# Nanobody variants against [ribosomal protein bS18]-alanine N-acetyltransferase

The target was [ribosomal protein bS18]-alanine N-acetyltransferase from Gammaproteobacteria.

Target sequence: MSPMLTIIRPMTEADVPSIIEIDREIHYSSWTEEWFYRALKEPYRAYVVEQDHQIFGFAVMRYIADEGELLNIGMAKHQQHQGYGKQLFLYLIKTAQQKNIRHIFLEVRASNATARRLYEQCGFQPIDVRKAYYQLPQVEEAIVYQLNL

Starting nanobody, numbered sequentially rather than by an antibody scheme: QVQLQESGGGLVQAGGSLRLSCAASGGTSGIRIMAWFRQAPGKAREFAAGIRILSGRTDYEDSVKGRFTISRDNAKNTMYLQMNSLKPEDTAVYYCAADDPPGNGGIRDPDSDYYWGKGTQVTVSS

Predicted complex (target, then binder):
Amino acid sequence: MSPMLTIIRPMTEADVPSIIEIDREIHYSSWTEEWFYRALKEPYRAYVVEQDHQIFGFAVMRYIADEGELLNIGMAKHQQHQGYGKQLFLYLIKTAQQKNIRHIFLEVRASNATARRLYEQCGFQPIDVRKAYYQLPQVEEAIVYQLNL
Amino acid sequence: QVQLQESGGGLVQAGGSLRLSCAASGGTSGIRIMAWFRQAPGKAREFAAGIRILSGRTDYEDSVKGRFTISRDNAKNTMYLQMNSLKPEDTAVYYCAADDPPGNGGIRDPDSDYYWGKGTQVTVSS
């Protein structure tokens, strides 16, 4: 049997219903459908991860000047912890470099050890702590990370 | 859902200073950009200053560079605009703006999907 091919590609309008399902599964506060449709246009770049014509991951970046921001990233629970998150993130970094982005920023719940480990493995460094940033389900700090390219 | 409340406007003599404040409340965790726009009588709303919440990087319209300073107090969810060396041409209603990503434009674009405050009047007399 041939190994299944994982593809990372730009998000399209047709992908949005699948992405909404993933976003709702994995995030406490999910994005609206309208927000994903807006993310298909400048200054945003949205990507999906698919295998065998099934979408199981996504990310949304915004670029302004030489800075990128990771606004949303998600992986369906049944595909987590298999290295796909890292593959998606490395793809985002490569794409940002091709657009002459010099700095990428993101924020994450302090308690999200899995995501924080991934970001640090990709070279992100913590640069700030924003107290009481997340209000739900409980008040929690955000850790702001920066990657220099 | 995001609500913005400006304060600190008023009347000041040319050469004077004012400090505007913008307090943000309601669903603020998604905000990535906060900015001040201004609208002089009979003119379009124009960008004055902006701040990128994550990086802290600031951006200024050329006519205010060196005189205006934007800053943010993360603990209070409050943005400030320190306006020094004010000129009569700075007379305008100053609006606080915050994005709720994803928006549809850049930091300087008044047509971006910003949440807007009600504005605070700044009047600079000669």

All structures were modelled, and every effect on binding is a prediction, not a measurement.

## Variant 1: Asp99Ala

Asp99Ala, in CDR3 of the starting nanobody, lowered predicted affinity. Asp99 had formed a salt bridge with target Arg62, which alanine cannot do, and the variant could not be placed reliably on the target. This suggested that the charge pair mattered. The starting design remained the baseline.

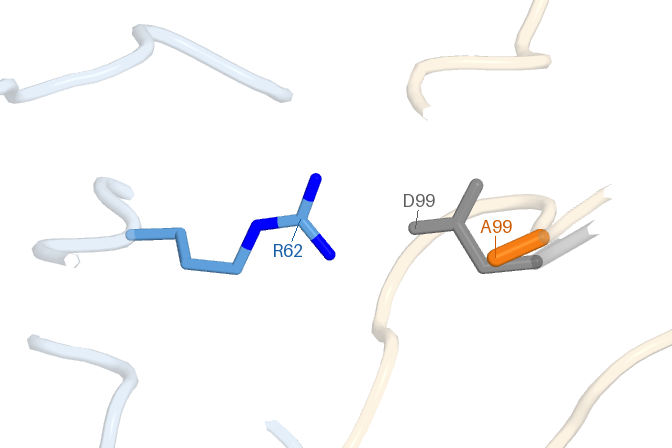
Asp99Ala beside target Arg62, with the old side chain gray, the new one orange and the target blue. Dashes in these pictures mark polar contacts in a single prediction; a bond that most other predictions lack is treated as absent in the text.

## Variant 2: Asp99Glu

Asp99Glu was predicted to bind much more tightly. Glutamate kept the salt bridge to target Arg62, and its extra methylene may have let the nanobody settle more comfortably. Near target Arg130, binder Ile31 gained a backbone hydrogen bond, and binder Arg32 replaced Arg72 as the neighboring positive charge. Glu99 was carried forward.

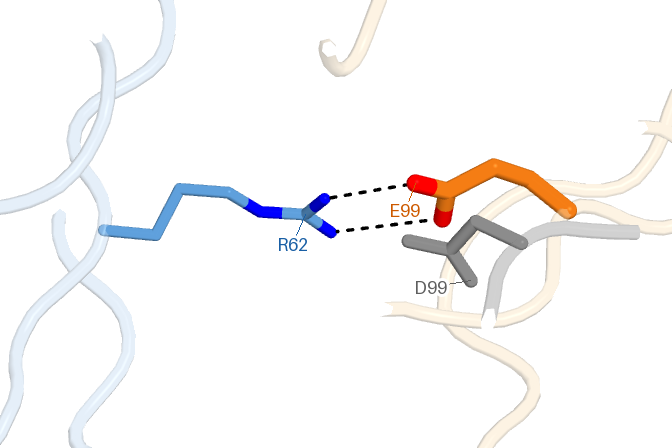
Asp99Glu with target Arg62.

## Variant 3: Ile33Ser and Ser55Asp

Ile33Ser in CDR1 with Ser55Asp in CDR2 was strongly disfavored by the calculation, and no dependable binding geometry emerged. Ile33 had only grazed target Ile64, while Ser55 had hydrogen-bonded to target Glu67 and rested against Phe105. Aspartate could have repelled that glutamate, but the replacements were not tested separately. Neither was kept.

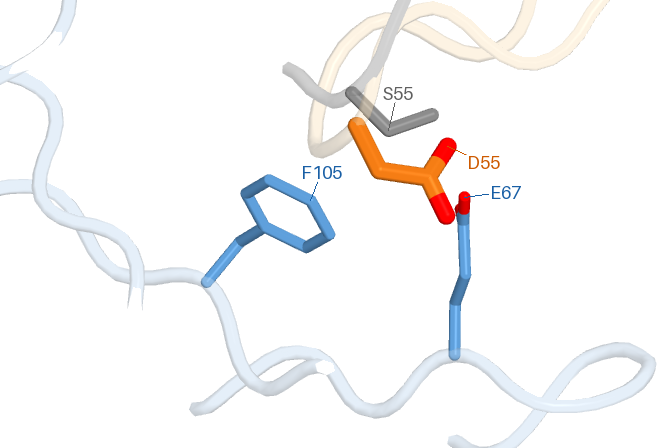
Ser55Asp, superimposed on the baseline pose, with target Glu67 and Phe105.

## Variant 4: Pro102Ile and Gly103Ser

With Pro102Ile and Gly103Ser in CDR3, predicted affinity rose. Pro102 had lain against target Trp35, Arg38 and Tyr44. Isoleucine added target Trp31, as might suit a branched hydrophobic side chain among aromatic rings, although the backbone hydrogen bond to Arg38 disappeared. Ser103 preserved glycine's backbone hydrogen bond to target Tyr44. Both replacements entered the baseline, their separate contributions unresolved.

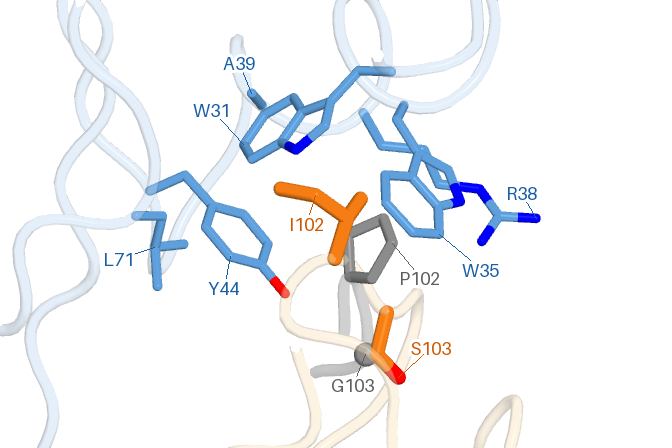
Pro102Ile and Gly103Ser among target Trp31, Trp35, Arg38 and Tyr44.

## Variant 5: Ser103Gly

The reversion Ser103Gly was computed to be favorable. Glycine's backbone bonded to target Arg62 as well as Tyr44, perhaps through greater flexibility. Binder Arg32 gained a hydrogen bond to target Tyr133 while giving up interactions with Glu69, Leu70 and Glu107. This new baseline differed from variant 2 only by Pro102Ile, which isolated isoleucine as a predicted gain.

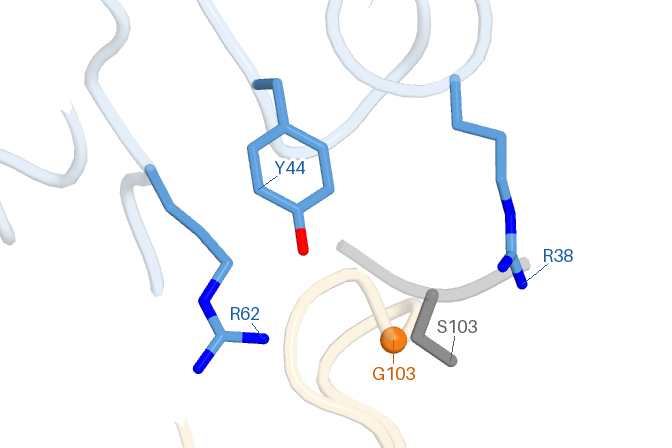
Ser103Gly with target Arg38, Tyr44 and Arg62.

## Variant 6: Ile31Leu

Ile31Leu in CDR1 was predicted to bind more weakly. Either isomer made the backbone hydrogen bond to target Arg130, but neighboring binder Arg32 lost its hydrogen bond to target Tyr133. Some close approaches between like charges also vanished, so the contacts gave no clean explanation. Ile31 stayed.

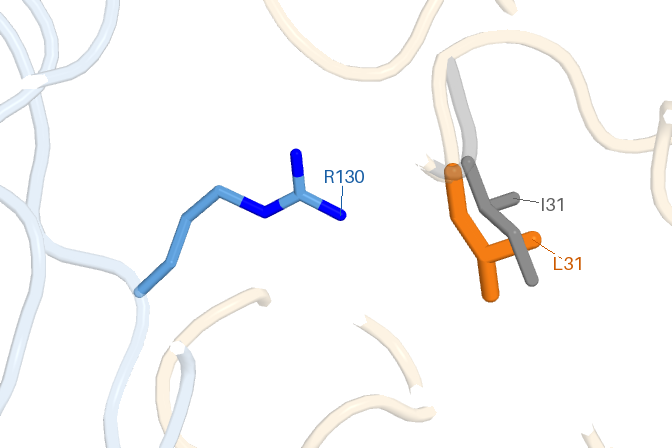
Ile31Leu beside target Arg130.

## Variant 7: Asn104Asp

Asn104Asp in CDR3 left predicted affinity essentially unchanged. Asparagine had just brushed target Pro43, and aspartate made only marginal contact with target Arg38, Pro43 and Arg62. The added charge formed no salt bridge, probably explaining its lack of effect. The baseline kept Asn104.

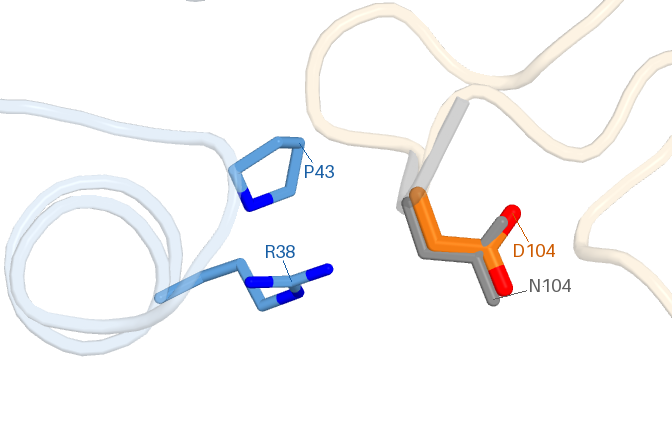
Asn104Asp near target Arg38 and Pro43.

## Variant 8: Gly103Arg

Gly103Arg made predicted affinity fall sharply. Arginine leaned on target Trp35 and made a backbone hydrogen bond to Arg38, but brought its positive charge close to that same residue. Glycine's bonds to target Tyr44 and Arg62 were lost, although binder Pro101 picked up the one to Tyr44. Repulsion and a disturbed loop were plausible causes, and Gly103 was retained.

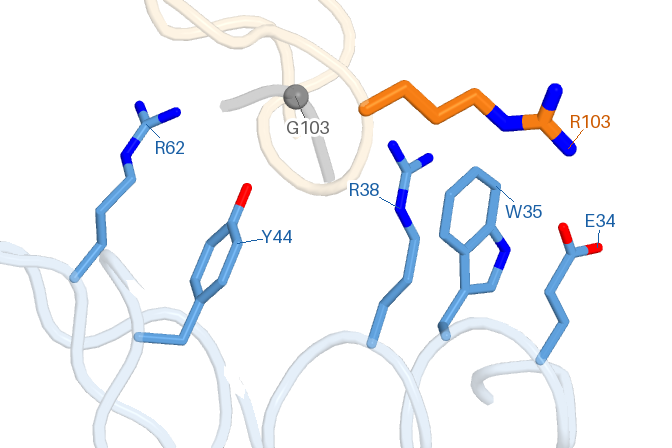
Gly103Arg with target Trp35, Arg38, Tyr44 and Arg62.

## Variant 9: Thr28Trp and Ser29Pro

The CDR1 pair Thr28Trp and Ser29Pro was computed to be unfavorable. Trp28 lay against target Tyr133, which threonine had scarcely reached, but Pro29 surrendered most of serine's contact with that ring. Binder Arg32 also lost its hydrogen bond there. Proline may have constrained the loop, though either replacement could have been responsible. Both were dropped.

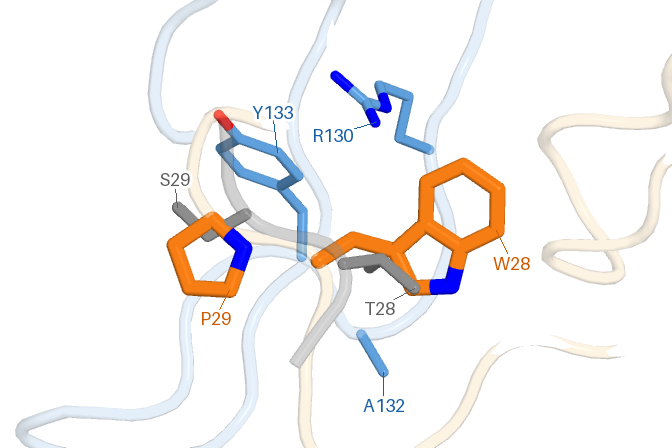
Thr28Trp and Ser29Pro beside target Arg130, Ala132 and Tyr133.

## Variant 10: Arg52Ser and Glu99Asp

Combining Arg52Ser in CDR2 with Glu99Asp in CDR3 greatly reduced predicted affinity and left the binding geometry uncertain. Arg52 had formed salt bridges with target Glu67 and Glu69 and contacted Ile64; serine has neither its charge nor its reach. Glu99Asp also undid the earlier gain opposite target Arg62, so both may have contributed. The baseline stood.

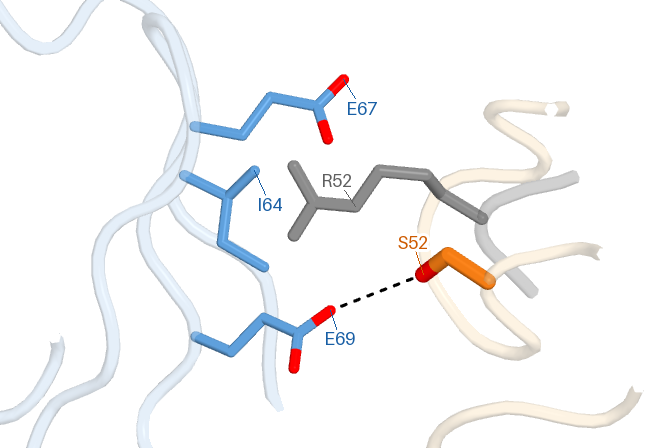
Arg52Ser with target Ile64, Glu67 and Glu69.

## Variant 11: Ser29Trp and Gly103Asn

Ser29Trp together with Gly103Asn was favored by the calculation. Where serine had met only target Tyr133, the indole also reached target Ser29, Trp31, Trp35 and Tyr134. Asn103 kept the backbone hydrogen bond to target Tyr44 but not the one to Arg62, and binder Asn104 settled against target Arg38. Filling the aromatic patch seemed the likelier benefit, though no variant isolated it. Both replacements joined the baseline.

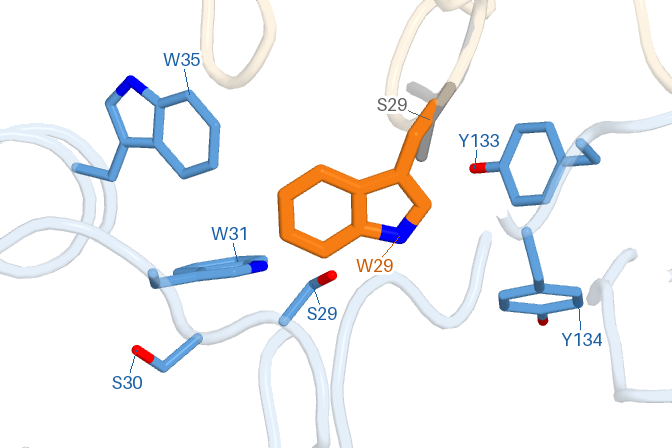
Binder Ser29Trp among target Ser29, Trp31, Trp35, Tyr133 and Tyr134.

## Variant 12: Ile53Glu

Ile53Glu in CDR2 was predicted to bind far more weakly. Glutamate lay along target Arg130 as isoleucine had, without forming a salt bridge. Binder Arg32 lost contacts with target Glu69 and Tyr133, and binder Asn74 no longer nestled against target Asp128. Partly burying an unpaired carboxylate may have been costly. Ile53 was kept.

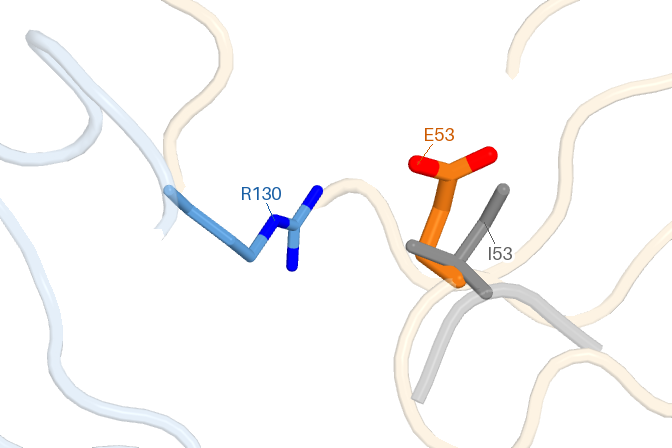
Ile53Glu against target Arg130.

## Variant 13: Gly30Asn and Asn104Tyr

With Gly30Asn in CDR1 and Asn104Tyr in CDR3, predicted affinity fell steeply. Position 30 retained its backbone hydrogen bond to target Tyr133, while position 104 traded packing against target Arg38 for a backbone hydrogen bond. Binder Trp29 lost contact with target Ser29 and Tyr134. Glycine may have helped seat the adjacent tryptophan, but the paired change left this unproven. Neither replacement was adopted.

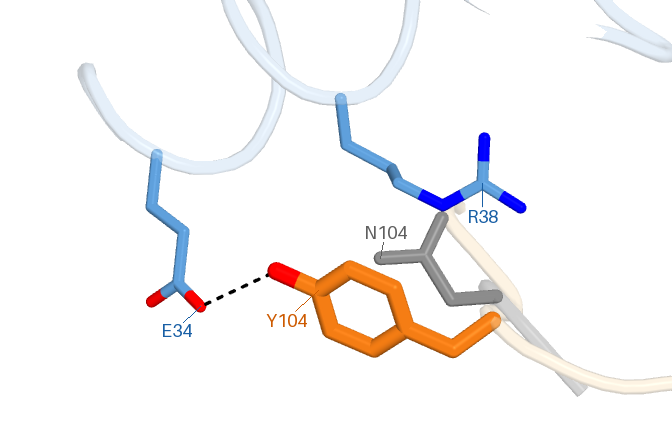
Asn104Tyr with target Glu34 and Arg38.

## Variant 14: Thr28Ala and Arg57His

Thr28Ala in CDR1 plus Arg57His in CDR2 was computed to be highly unfavorable. Position 28 stayed at the fringe of the interface. Arg57 had formed salt bridges with target Asp66 and Glu67, whereas the shorter, mostly neutral histidine hardly reached Glu67. Losing those charge pairs was the more plausible cause, although it was not tested alone. The baseline was unchanged.

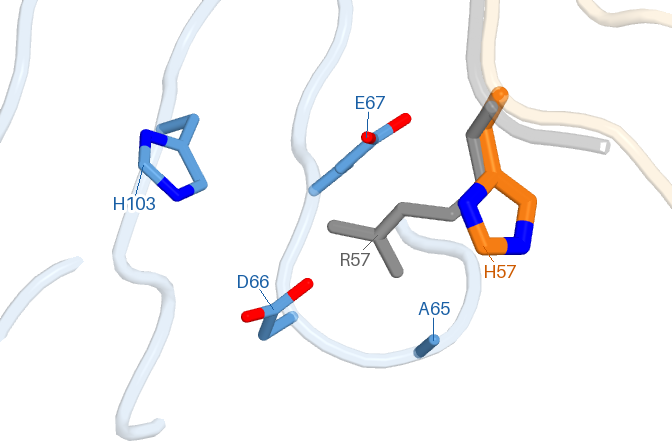
Arg57His near target Ala65, Asp66, Glu67 and His103.

## Variant 15: Arg52Tyr and Pro101Leu

Arg52Tyr in CDR2 with Pro101Leu in CDR3 was disfavored by the calculation. Tyrosine maintained contact with target Ile64 but forfeited the salt bridges to Glu67 and Glu69. Leucine extended proline's contact with target Trp35 to Trp31 and Leu71, and added a backbone hydrogen bond to Arg62. The lost charge pairs may have outweighed those additions. The pair was set aside.

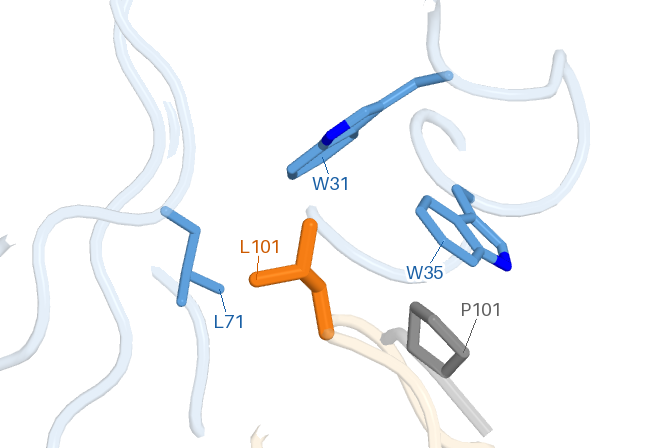
Pro101Leu with target Trp31, Trp35 and Leu71.

## Variant 16: Ser55Asn and Asp113Ser

After Ser55Asn in CDR2 and Asp113Ser in CDR3, predicted affinity fell. Asn55 reproduced serine's hydrogen bond to target Glu67 and its contact with Phe105, but Ser113 could not replace the salt bridge to target Arg38. Binder Ala75 also lost its backbone bond to target Val129. The missing charge was a reasonable, unconfirmed explanation, and neither replacement was retained.

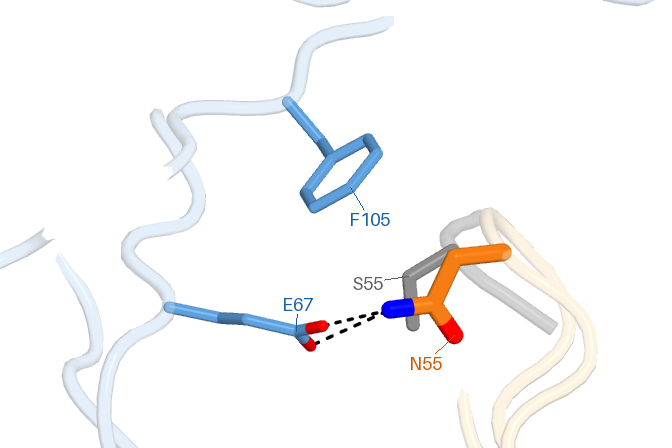
Ser55Asn beside target Glu67 and Phe105.

## The resulting design

Variant 11 was the best overall and was predicted to bind much more tightly than the starting nanobody. It carried Ser29Trp, Asp99Glu, Pro102Ile and Gly103Asn, and its interface was modelled with confidence.

Final sequence: QVQLQESGGGLVQAGGSLRLSCAASGGTWGIRIMAWFRQAPGKAREFAAGIRILSGRTDYEDSVKGRFTISRDNAKNTMYLQMNSLKPEDTAVYYCAAEDPINNGGIRDPDSDYYWGKGTQVTVSS

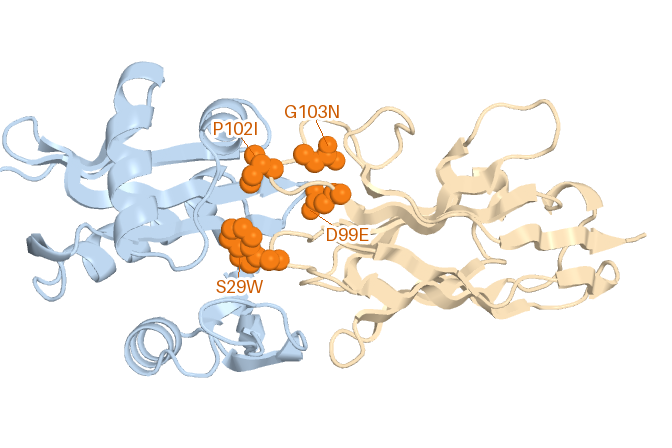
The whole final complex, with the target pale blue, the binder pale orange and the side chains that differ from the start as orange spheres.

## What the predictions favored for this target

The predictions favored hydrophobic side chains against the aromatic surface around target Trp31 and Trp35. Isoleucine at binder position 102 had the clearest support. Tryptophan at 29 also reached target Tyr133 and Tyr134, but was only introduced alongside Asn103.

They also favored complementary charges: binder Arg52 and Arg57 facing target Asp66, Glu67 and Glu69, glutamate rather than aspartate at 99 facing target Arg62, and Asp113 facing target Arg38. Of these, only position 99 was varied alone. Binder Arg32, paired with target Glu107, and binder Leu54, against target Phe105 and Val144, were never varied, nor were the framework contacts with target residues 128 to 131.

The calculations argued against arginine at binder position 103, where smaller neutral residues were accommodated, and against Ile53Glu, Ile31Leu and alanine at 99. Paired replacements suggested, less firmly, keeping glycine at 30 and a neutral hydrogen-bonding side chain at 55. Simply placing an acid near a target arginine brought no predicted gain at 53 or 104, where no salt bridge formed.